User: This glyoxalase site mixes exposed strand backbone, acidic side chains, histidines and small nonpolar patches. How can a nanobody satisfy the polar groups while covering the greasy ones?

The target is: MSTDGIQGFCVETRNYGATAAFWRSFGFRAVLETDHGSGQWQHPAGGPYVFIVERHDGDPRTYPVLGVPDAAAFSPAREPDFAQPFTPQHWGVTQAFVRDPDGRYVSLEAPLPEGAGAGHGGHGGPSGASAHQGSGHHA

The starting nanobody is: EVQLVESGGGLVQPGGSLTLSCAASGFTISNVTMAWYRQAPGKKRELVAYIAPDRFKLRMKSVKGRFTISRDNAKNSVYLQMNSLRAEDTAVYYCAAVDLATATKYWGQGTLVTVSS

Here is the predicted structure of the unmutated complex.
Amino acid sequence: MSTDGIQGFCVETRNYGATAAFWRSFGFRAVLETDHGSGQWQHPAGGPYVFIVERHDGDPRTYPVLGVPDAAAFSPAREPDFAQPFTPQHWGVTQAFVRDPDGRYVSLEAPLPEGAGAGHGGHGGPSGASAHQGSGHHA
Amino acid sequence: EVQLVESGGGLVQPGGSLTLSCAASGFTISNVTMAWYRQAPGKKRELVAYIAPDRFKLRMKSVKGRFTISRDNAKNSVYLQMNSLRAEDTAVYYCAAVDLATATKYWGQGTLVTVSS
């Protein structure tokens, strides 16, 4: 297996506050918020997260985020059409984008490797609650 | 060798305040995302706050207004100011660094915060 399934969805918007109010009206609650118009929203009943990110260039998109346990060992049954290779992100993952057959984006996120010799208690990275800065393709 | 050393944990009463410090060595924090995580007994480690190089910040909703992350590049240190502490804030707090140049995440050893009612 090459993925851990859908972890969440990224929802781009031109207006964070209005889109957040929309998701709140369906019972989602903010778990994490930035000071730059983005946040991770989750429903108390469980399920994948919704990460809302304000973006003012281009049409706003919605795309799923798939978990990948280990980017270096990523071996899907079929070679993906990469729009962006796995690229380290400041929020602690390495992120790739692939296109489905209709050109829709799917994000792949894997944890970053942990450094040798650093003090660590054998912990995995945060599960399901990772900060997501949005889809900066040119970061 | 990269090291992150937390300090400032301890026992505090509900409503009290603590400042956690994380001193970094082996790298310069100015271009690195620094974060605080916590792990309460029997729970998964969770992100509390982070601060990106451009001072972009993220916080857990439950700590917004109570906890503030900051950095001091001259001292190569990051801080978590914790106010209005509650029993549910009891956890081991870990400093973490995301170094994009090496594509690597680093962890400190943790500092225990106990909020005793």
């Amino acid at each position: 297996m090459s993925t851990d399934g859908i972890q969440g969805f990224c929802v781009e918007t031109r207006n964070y506050g209005a889109t957040a109010a929309f998701w709140r009206s369906f019972g989602f609650r903010a778990v994490l918020e930035t000071d730059h118009g983005s946040g991770q929203w989750q429903h108390p009943a469980g399920g994948p997260y919704v990460f809302i990110v304000e973006r003012h260039d281009g049409d706003p998109r919605t795309y799923p985020v798939l978990g990948v346990p280990d980017a270096a060992a990523f071996s899907p049954a079929r070679e993906p059409d990469f729009a962006q290779p796995f690229t380290p992100q400041h929020w602690g993952v390495t992120q790739a984008f692939v296109r489905d057959p209709d050109g829709r984006y799917v994000s792949l996120e894997a944890p970053l490797p942990e450094g040798a010799g650093a003090g660590h208690g054998g912990h995995g990275g945060p599960s399901g609650a990772s900060a997501h800065q949005g889809s900066g393709h040119h970061a | 060798e990269v090291q992150l050393v937390e300090s400032g944990g301890g026992l505090v009463q509900p409503g009290g305040s603590l400042t956690l410090s994380c001193a970094a060595s082996g790298f310069t924090i100015s271009n690195v995302t620094m974060a605080w995580y916590r792990q309460a007994p029997g729970k998964k480690r969770e992100l509390v706050a982070y601060i990106a190089p451009d001072r972009f910040k993220l916080r857990m909703k439950s700590v917004k207004g109570r906890f503030t992350i900051s950095r001091d590049n001259a001292k190569n240190s990051v801080y978590l100011q914790m106010n209005s502490l509650r029993a549910e804030d009891t956890a081991v707090y870990y400093c973490a660094a995301v170094d994009l140049a090496t594509a690597t995440k680093y962890w400190g050893q943790g500092t225990l915060v106990t909020v005793s009612s």

Model: In the starting model, its CDR2 hydrogen-bonds along a target strand, while CDR3 covers a proline and histidine patch and follows a nearby loop. All structures and binding changes here are computed predictions, not observations. Numbering is sequential along each chain, and mutations always belong to the binder.

User: What does F56D+V98I do?

Model: It is predicted to be harmless but no improvement, so the parent sequence stays. In CDR2, F56 rests against target H36, which D56 only grazes. In CDR3, I98 keeps valine's contact with target G92 but loses H90. The pose shifts: binder K105 gains a hydrogen bond to target G92, binder T33 loses one to target H90, and binder T104 leaves target E114.

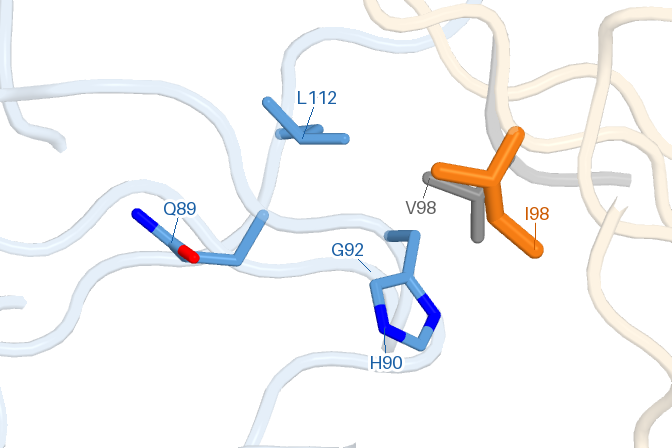
V98I is shown with the old side chain gray, the new one orange, and target Q89, H90, G92 and L112 blue. Dashes in these pictures mark polar contacts in a single prediction; some don't hold up in repeat predictions, and the text doesn't count them.

User: And L58N+L100K?

Model: This design is a far poorer predicted binder, with no reliable pose. In the parent sequence, L58 of CDR2 sits against target L32, T34 and A131, and L100 of CDR3 covers target P88, Q89 and H90. Polar replacements probably sacrifice hydrophobic packing.

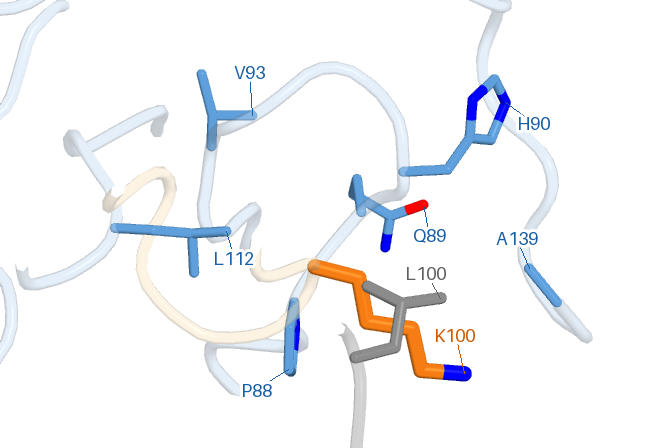
L100K is overlaid on the parent pose near target P88, Q89 and H90.

User: How about K57P+R59T in CDR2?

Model: It is predicted to impair binding severely. The backbones of binder K57 and R59 pair with target D35 and E33, respectively. The new arrangement is uncertain, but proline lacks an amide hydrogen and restricts the backbone, which could disrupt that pairing.

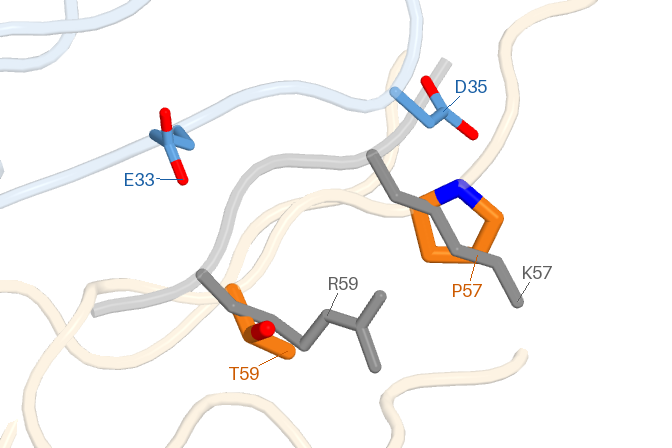
K57P+R59T is overlaid on the parent pose beside target E33 and D35.

User: What about L100I+K105D in CDR3?

Model: The pair is predicted to be very harmful, and its placement is unresolved. Isoleucine branches closer to the backbone than leucine and may fit the target's P88 patch poorly. Binder K105 makes backbone hydrogen bonds with target P113 and G115, so aspartate might bring negative charge too near target E114.

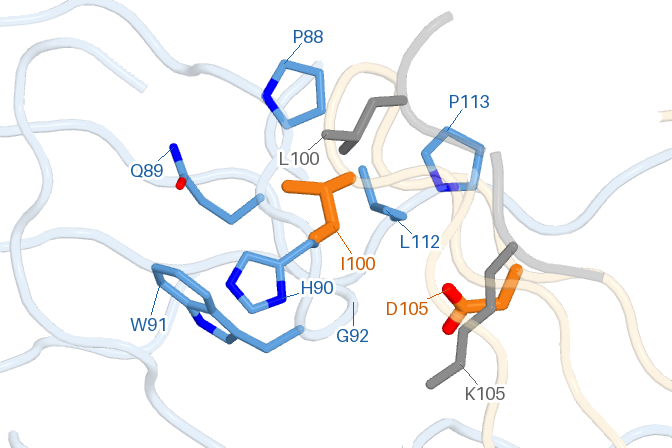
L100I+K105D is laid onto the parent pose near target P88, H90 and P113.

User: How does L58D+V98L fare?

Model: It is a much poorer predicted binder, without a dependable pose. Burying aspartate against target L32 would plausibly be costly, and leucine may not fit where binder V98 meets target H90 and G92. Their effects cannot be separated.

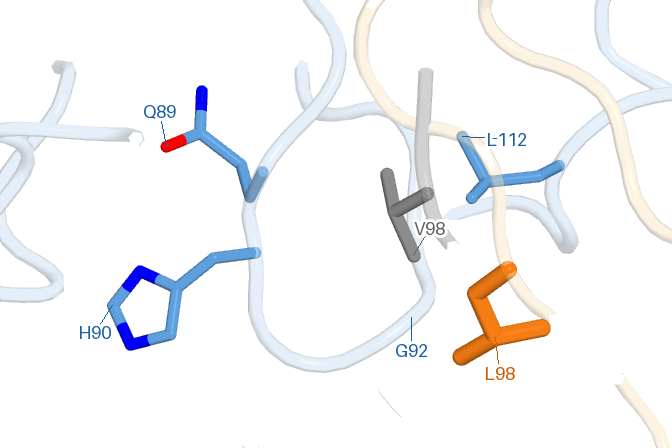
V98L appears with target Q89, H90, G92 and L112.

User: And Y50V+Y106A?

Model: This is predicted to impair binding. Y50 in CDR2 touches target H90 and A131, and Y106 in CDR3 lies against target G115 and A118. The new contacts are uncertain, but smaller side chains probably cannot cover what the rings do.

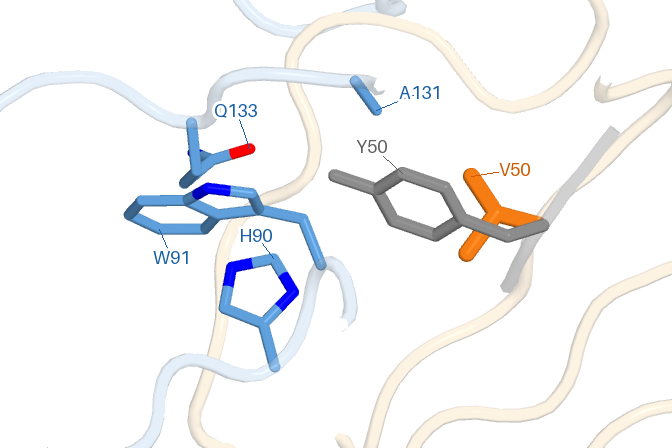
Y50V is overlaid on the parent pose near target H90, W91 and A131.

User: What happens with L100Y+Y106M?

Model: It is predicted to be strongly harmful, and no convincing pose emerges. Tyrosine may be too bulky for leucine's place on target P88 to H90, while methionine lacks the flat ring that lies on target G115.

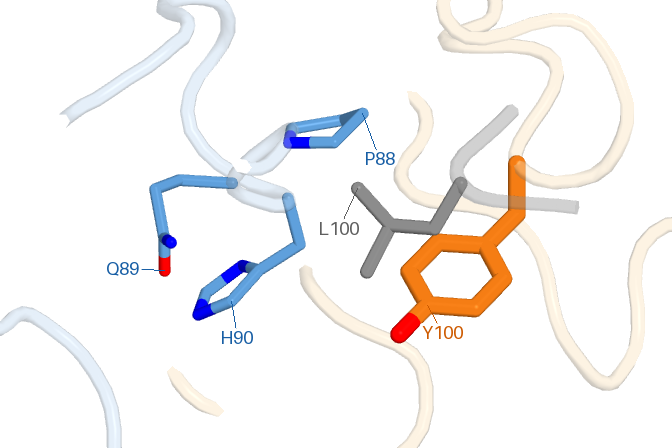
L100Y is shown beside target P88, Q89 and H90.

User: What of L58I+Y106F?

Model: This design is a far poorer predicted binder. Both mutations are conservative, altering the branching beside target L32 and removing a hydroxyl from the ring on target G115. Exact shape may matter, but without a trustworthy pose the contacts do not explain so large a loss.

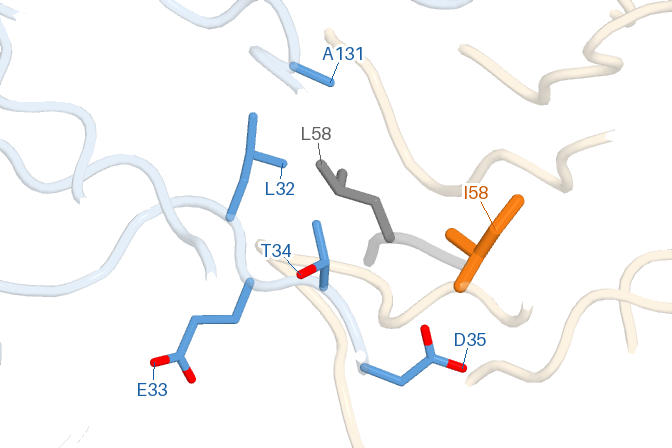
L58I is laid onto the parent pose near target L32, T34 and A131.

User: And F56E+K105E?

Model: Together they are predicted to impair binding greatly, leaving the pose undetermined. The binder loses its ring against target H36 and reverses a charge near target E114. Repulsion there is plausible, as with K105D, though neither design isolates it.

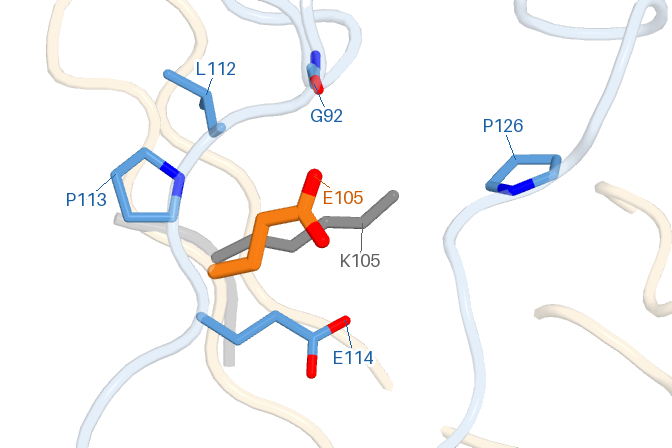
K105E is overlaid on the parent pose near target L112, P113 and E114.

User: How does L58F+L100N compare?

Model: It is predicted to be very harmful, with no settled placement. Phenylalanine could crowd target L32 and T34, while asparagine offers target P88 less nonpolar surface than leucine does.

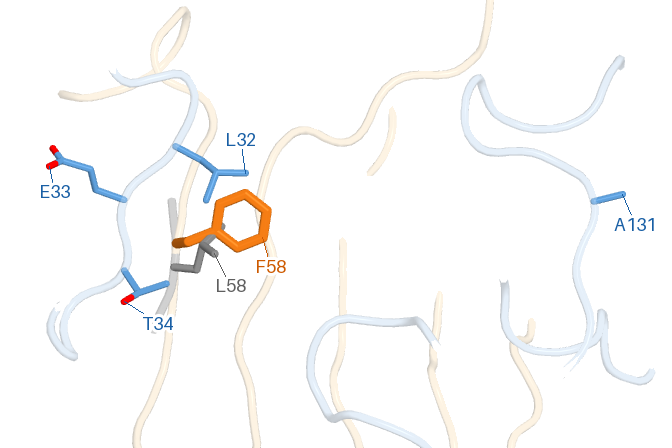
L58F appears with target L32, E33, T34 and A131.

User: What about R59W+V98I?

Model: It is predicted to improve binding and becomes the parent sequence. Binder W59 keeps arginine's backbone bond to target E33 and adds packing against target T34 and D35. Binder I98 touches target H90 and G92 as valine does, though binder T33 loses its hydrogen bond to the H90 backbone. The indole's added surface may explain the gain, but neither mutation is tested alone.

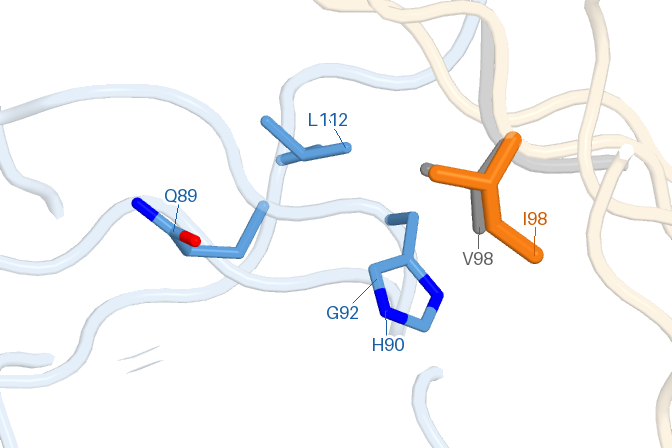
V98I is shown among target Q89, H90, G92 and L112.

User: And W59Y+T104R?

Model: This is a poorer predicted binder than the new parent sequence. Binder Y59 retains the backbone bond to target E33 but loses the packing on T34 and D35, and binder K57 loses a hydrogen bond to target D35. In CDR3, R104 extends threonine's contact with target E114 to P113 and G115, apparently without compensating.

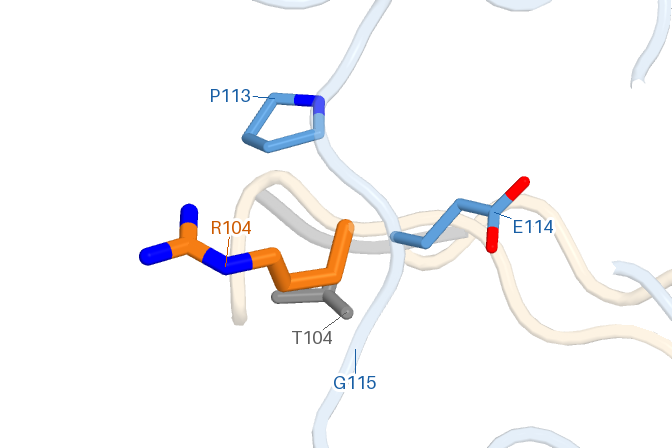
T104R appears beside target P113, E114 and G115.

User: What does F56E+I98V do?

Model: It is predicted to be helpful, and both mutations carry forward. In this parent sequence, F56 touches target T34, H36 and H90; E56 keeps T34 and H36, polar neighbors that may suit a carboxylate. The restored V98 holds target H90 and trades G92 for L112. Binder L47 gains contact with target L32, while binder Y50 leaves target W91 and binder K64 loses a salt bridge to target E33. Since E56 is tolerated here, K105E looks the likelier culprit in F56E+K105E, although the backgrounds differ.

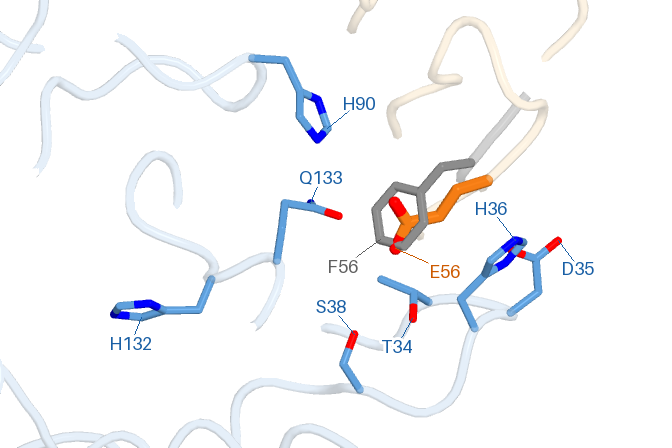
F56E is shown with target T34, D35, H36 and H90.

User: How about T33Q+L100P?

Model: It is predicted to impair binding severely, and the pose is unreliable. T33 in CDR1 touches and hydrogen-bonds to target H90, a fit that the longer glutamine may spoil. Proline could bend CDR3 while removing leucine's cover over target P88 to H90.

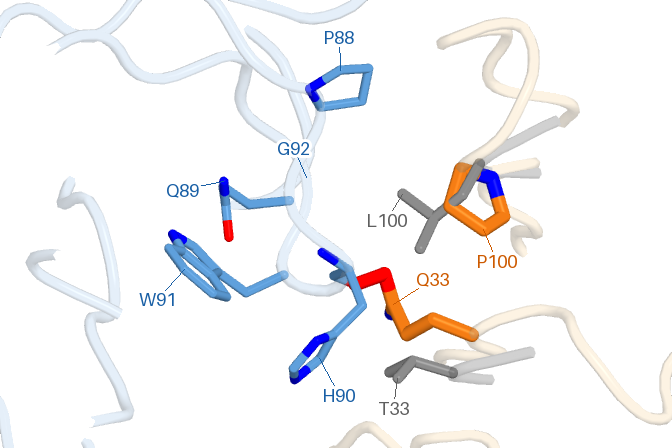
T33Q+L100P appears near target P88, Q89, H90 and W91.

User: And W59Y+K105F?

Model: This design is a much poorer predicted binder and cannot be placed with confidence. In the parent sequence both positions bond through their backbones, W59 to target E33 and K105 to target P113 and G115, so these contacts do not explain the loss. Lysine's charge may matter near target E114, which would also fit the acidic replacements.

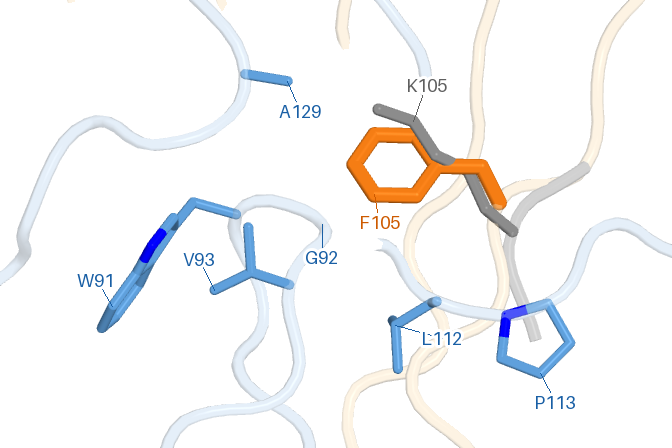
K105F is laid onto the parent pose near target G92, L112 and P113.

User: What about R55G+W59R in CDR2?

Model: It is predicted to improve binding and becomes the parent sequence. Binder position 55 only brushes target D35 before and after, and R59 keeps the backbone bond to target E33. Framework K61 gains contact with target A30. The contacts explain little, though glycine may let the loop turn more comfortably.

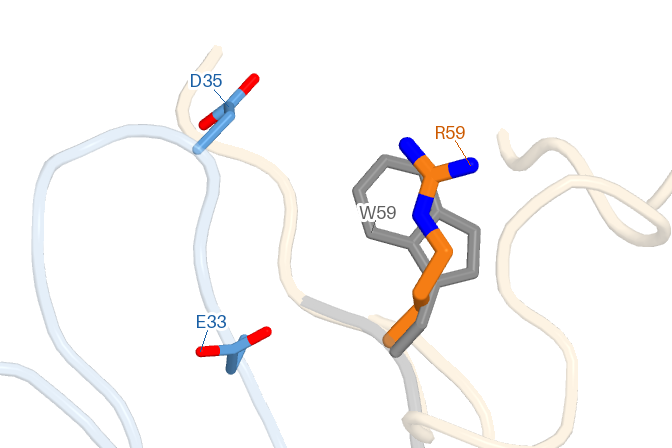
W59R is shown beside target E33 and D35.

User: And G55L+L100V?

Model: The pair is predicted to be very harmful, with no credible pose. Replacing glycine may strain the binder loop near target D35, and valine may be too short to span target P88 to H90.

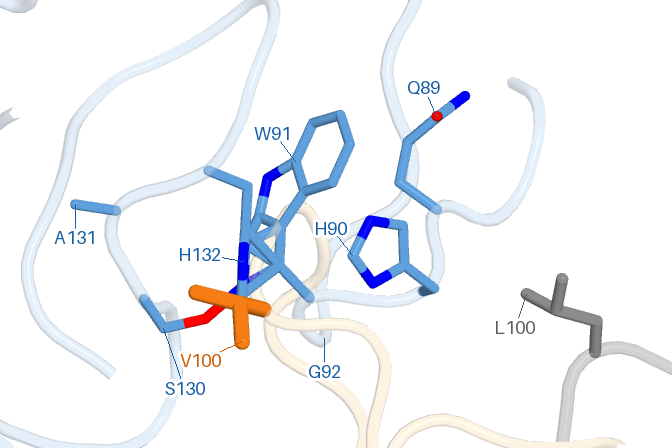
L100V is overlaid on the parent pose near target Q89, H90 and W91.

User: Which design ranks highest overall?

Model: The one that differs from the start by R55G+F56E, with positions 59 and 98 back at their starting residues. It is a far better predicted binder than the start, with a confidently modelled interface.

Its sequence is: EVQLVESGGGLVQPGGSLTLSCAASGFTISNVTMAWYRQAPGKKRELVAYIAPDGEKLRMKSVKGRFTISRDNAKNSVYLQMNSLRAEDTAVYYCAAVDLATATKYWGQGTLVTVSS

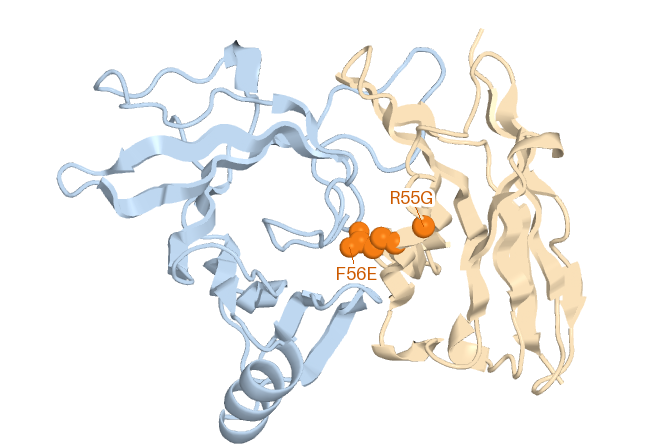
The whole complex shows the target pale blue and the binder pale orange, with R55G+F56E as orange spheres.

User: What does this target want from a binder?

Model: The predictions favor backbone pairing supported by closely fitted nonpolar side chains. Binder K57, R59 and K61 pair with target D35, E33 and V31, and K61 adds a salt bridge to E33. Binder K105 pairs with target P113 and G115, while binder W107 hydrogen-bonds to target E114.

For packing, they favor leucine at binder 58 against target L32 and at binder 100 over target P88 to H90, with binder T33, Y50 and a small branched residue at 98 surrounding H90. At the edge of CDR2, they favor glycine at 55 and glutamate at 56.

They disfavor designs that replace either leucine, even conservatively, remove the binder's tyrosines at 50 and 106, put proline in the pairing segment, or exchange K105 for an acidic or aromatic residue. Because the mutations come in pairs, each single-position preference remains an inference.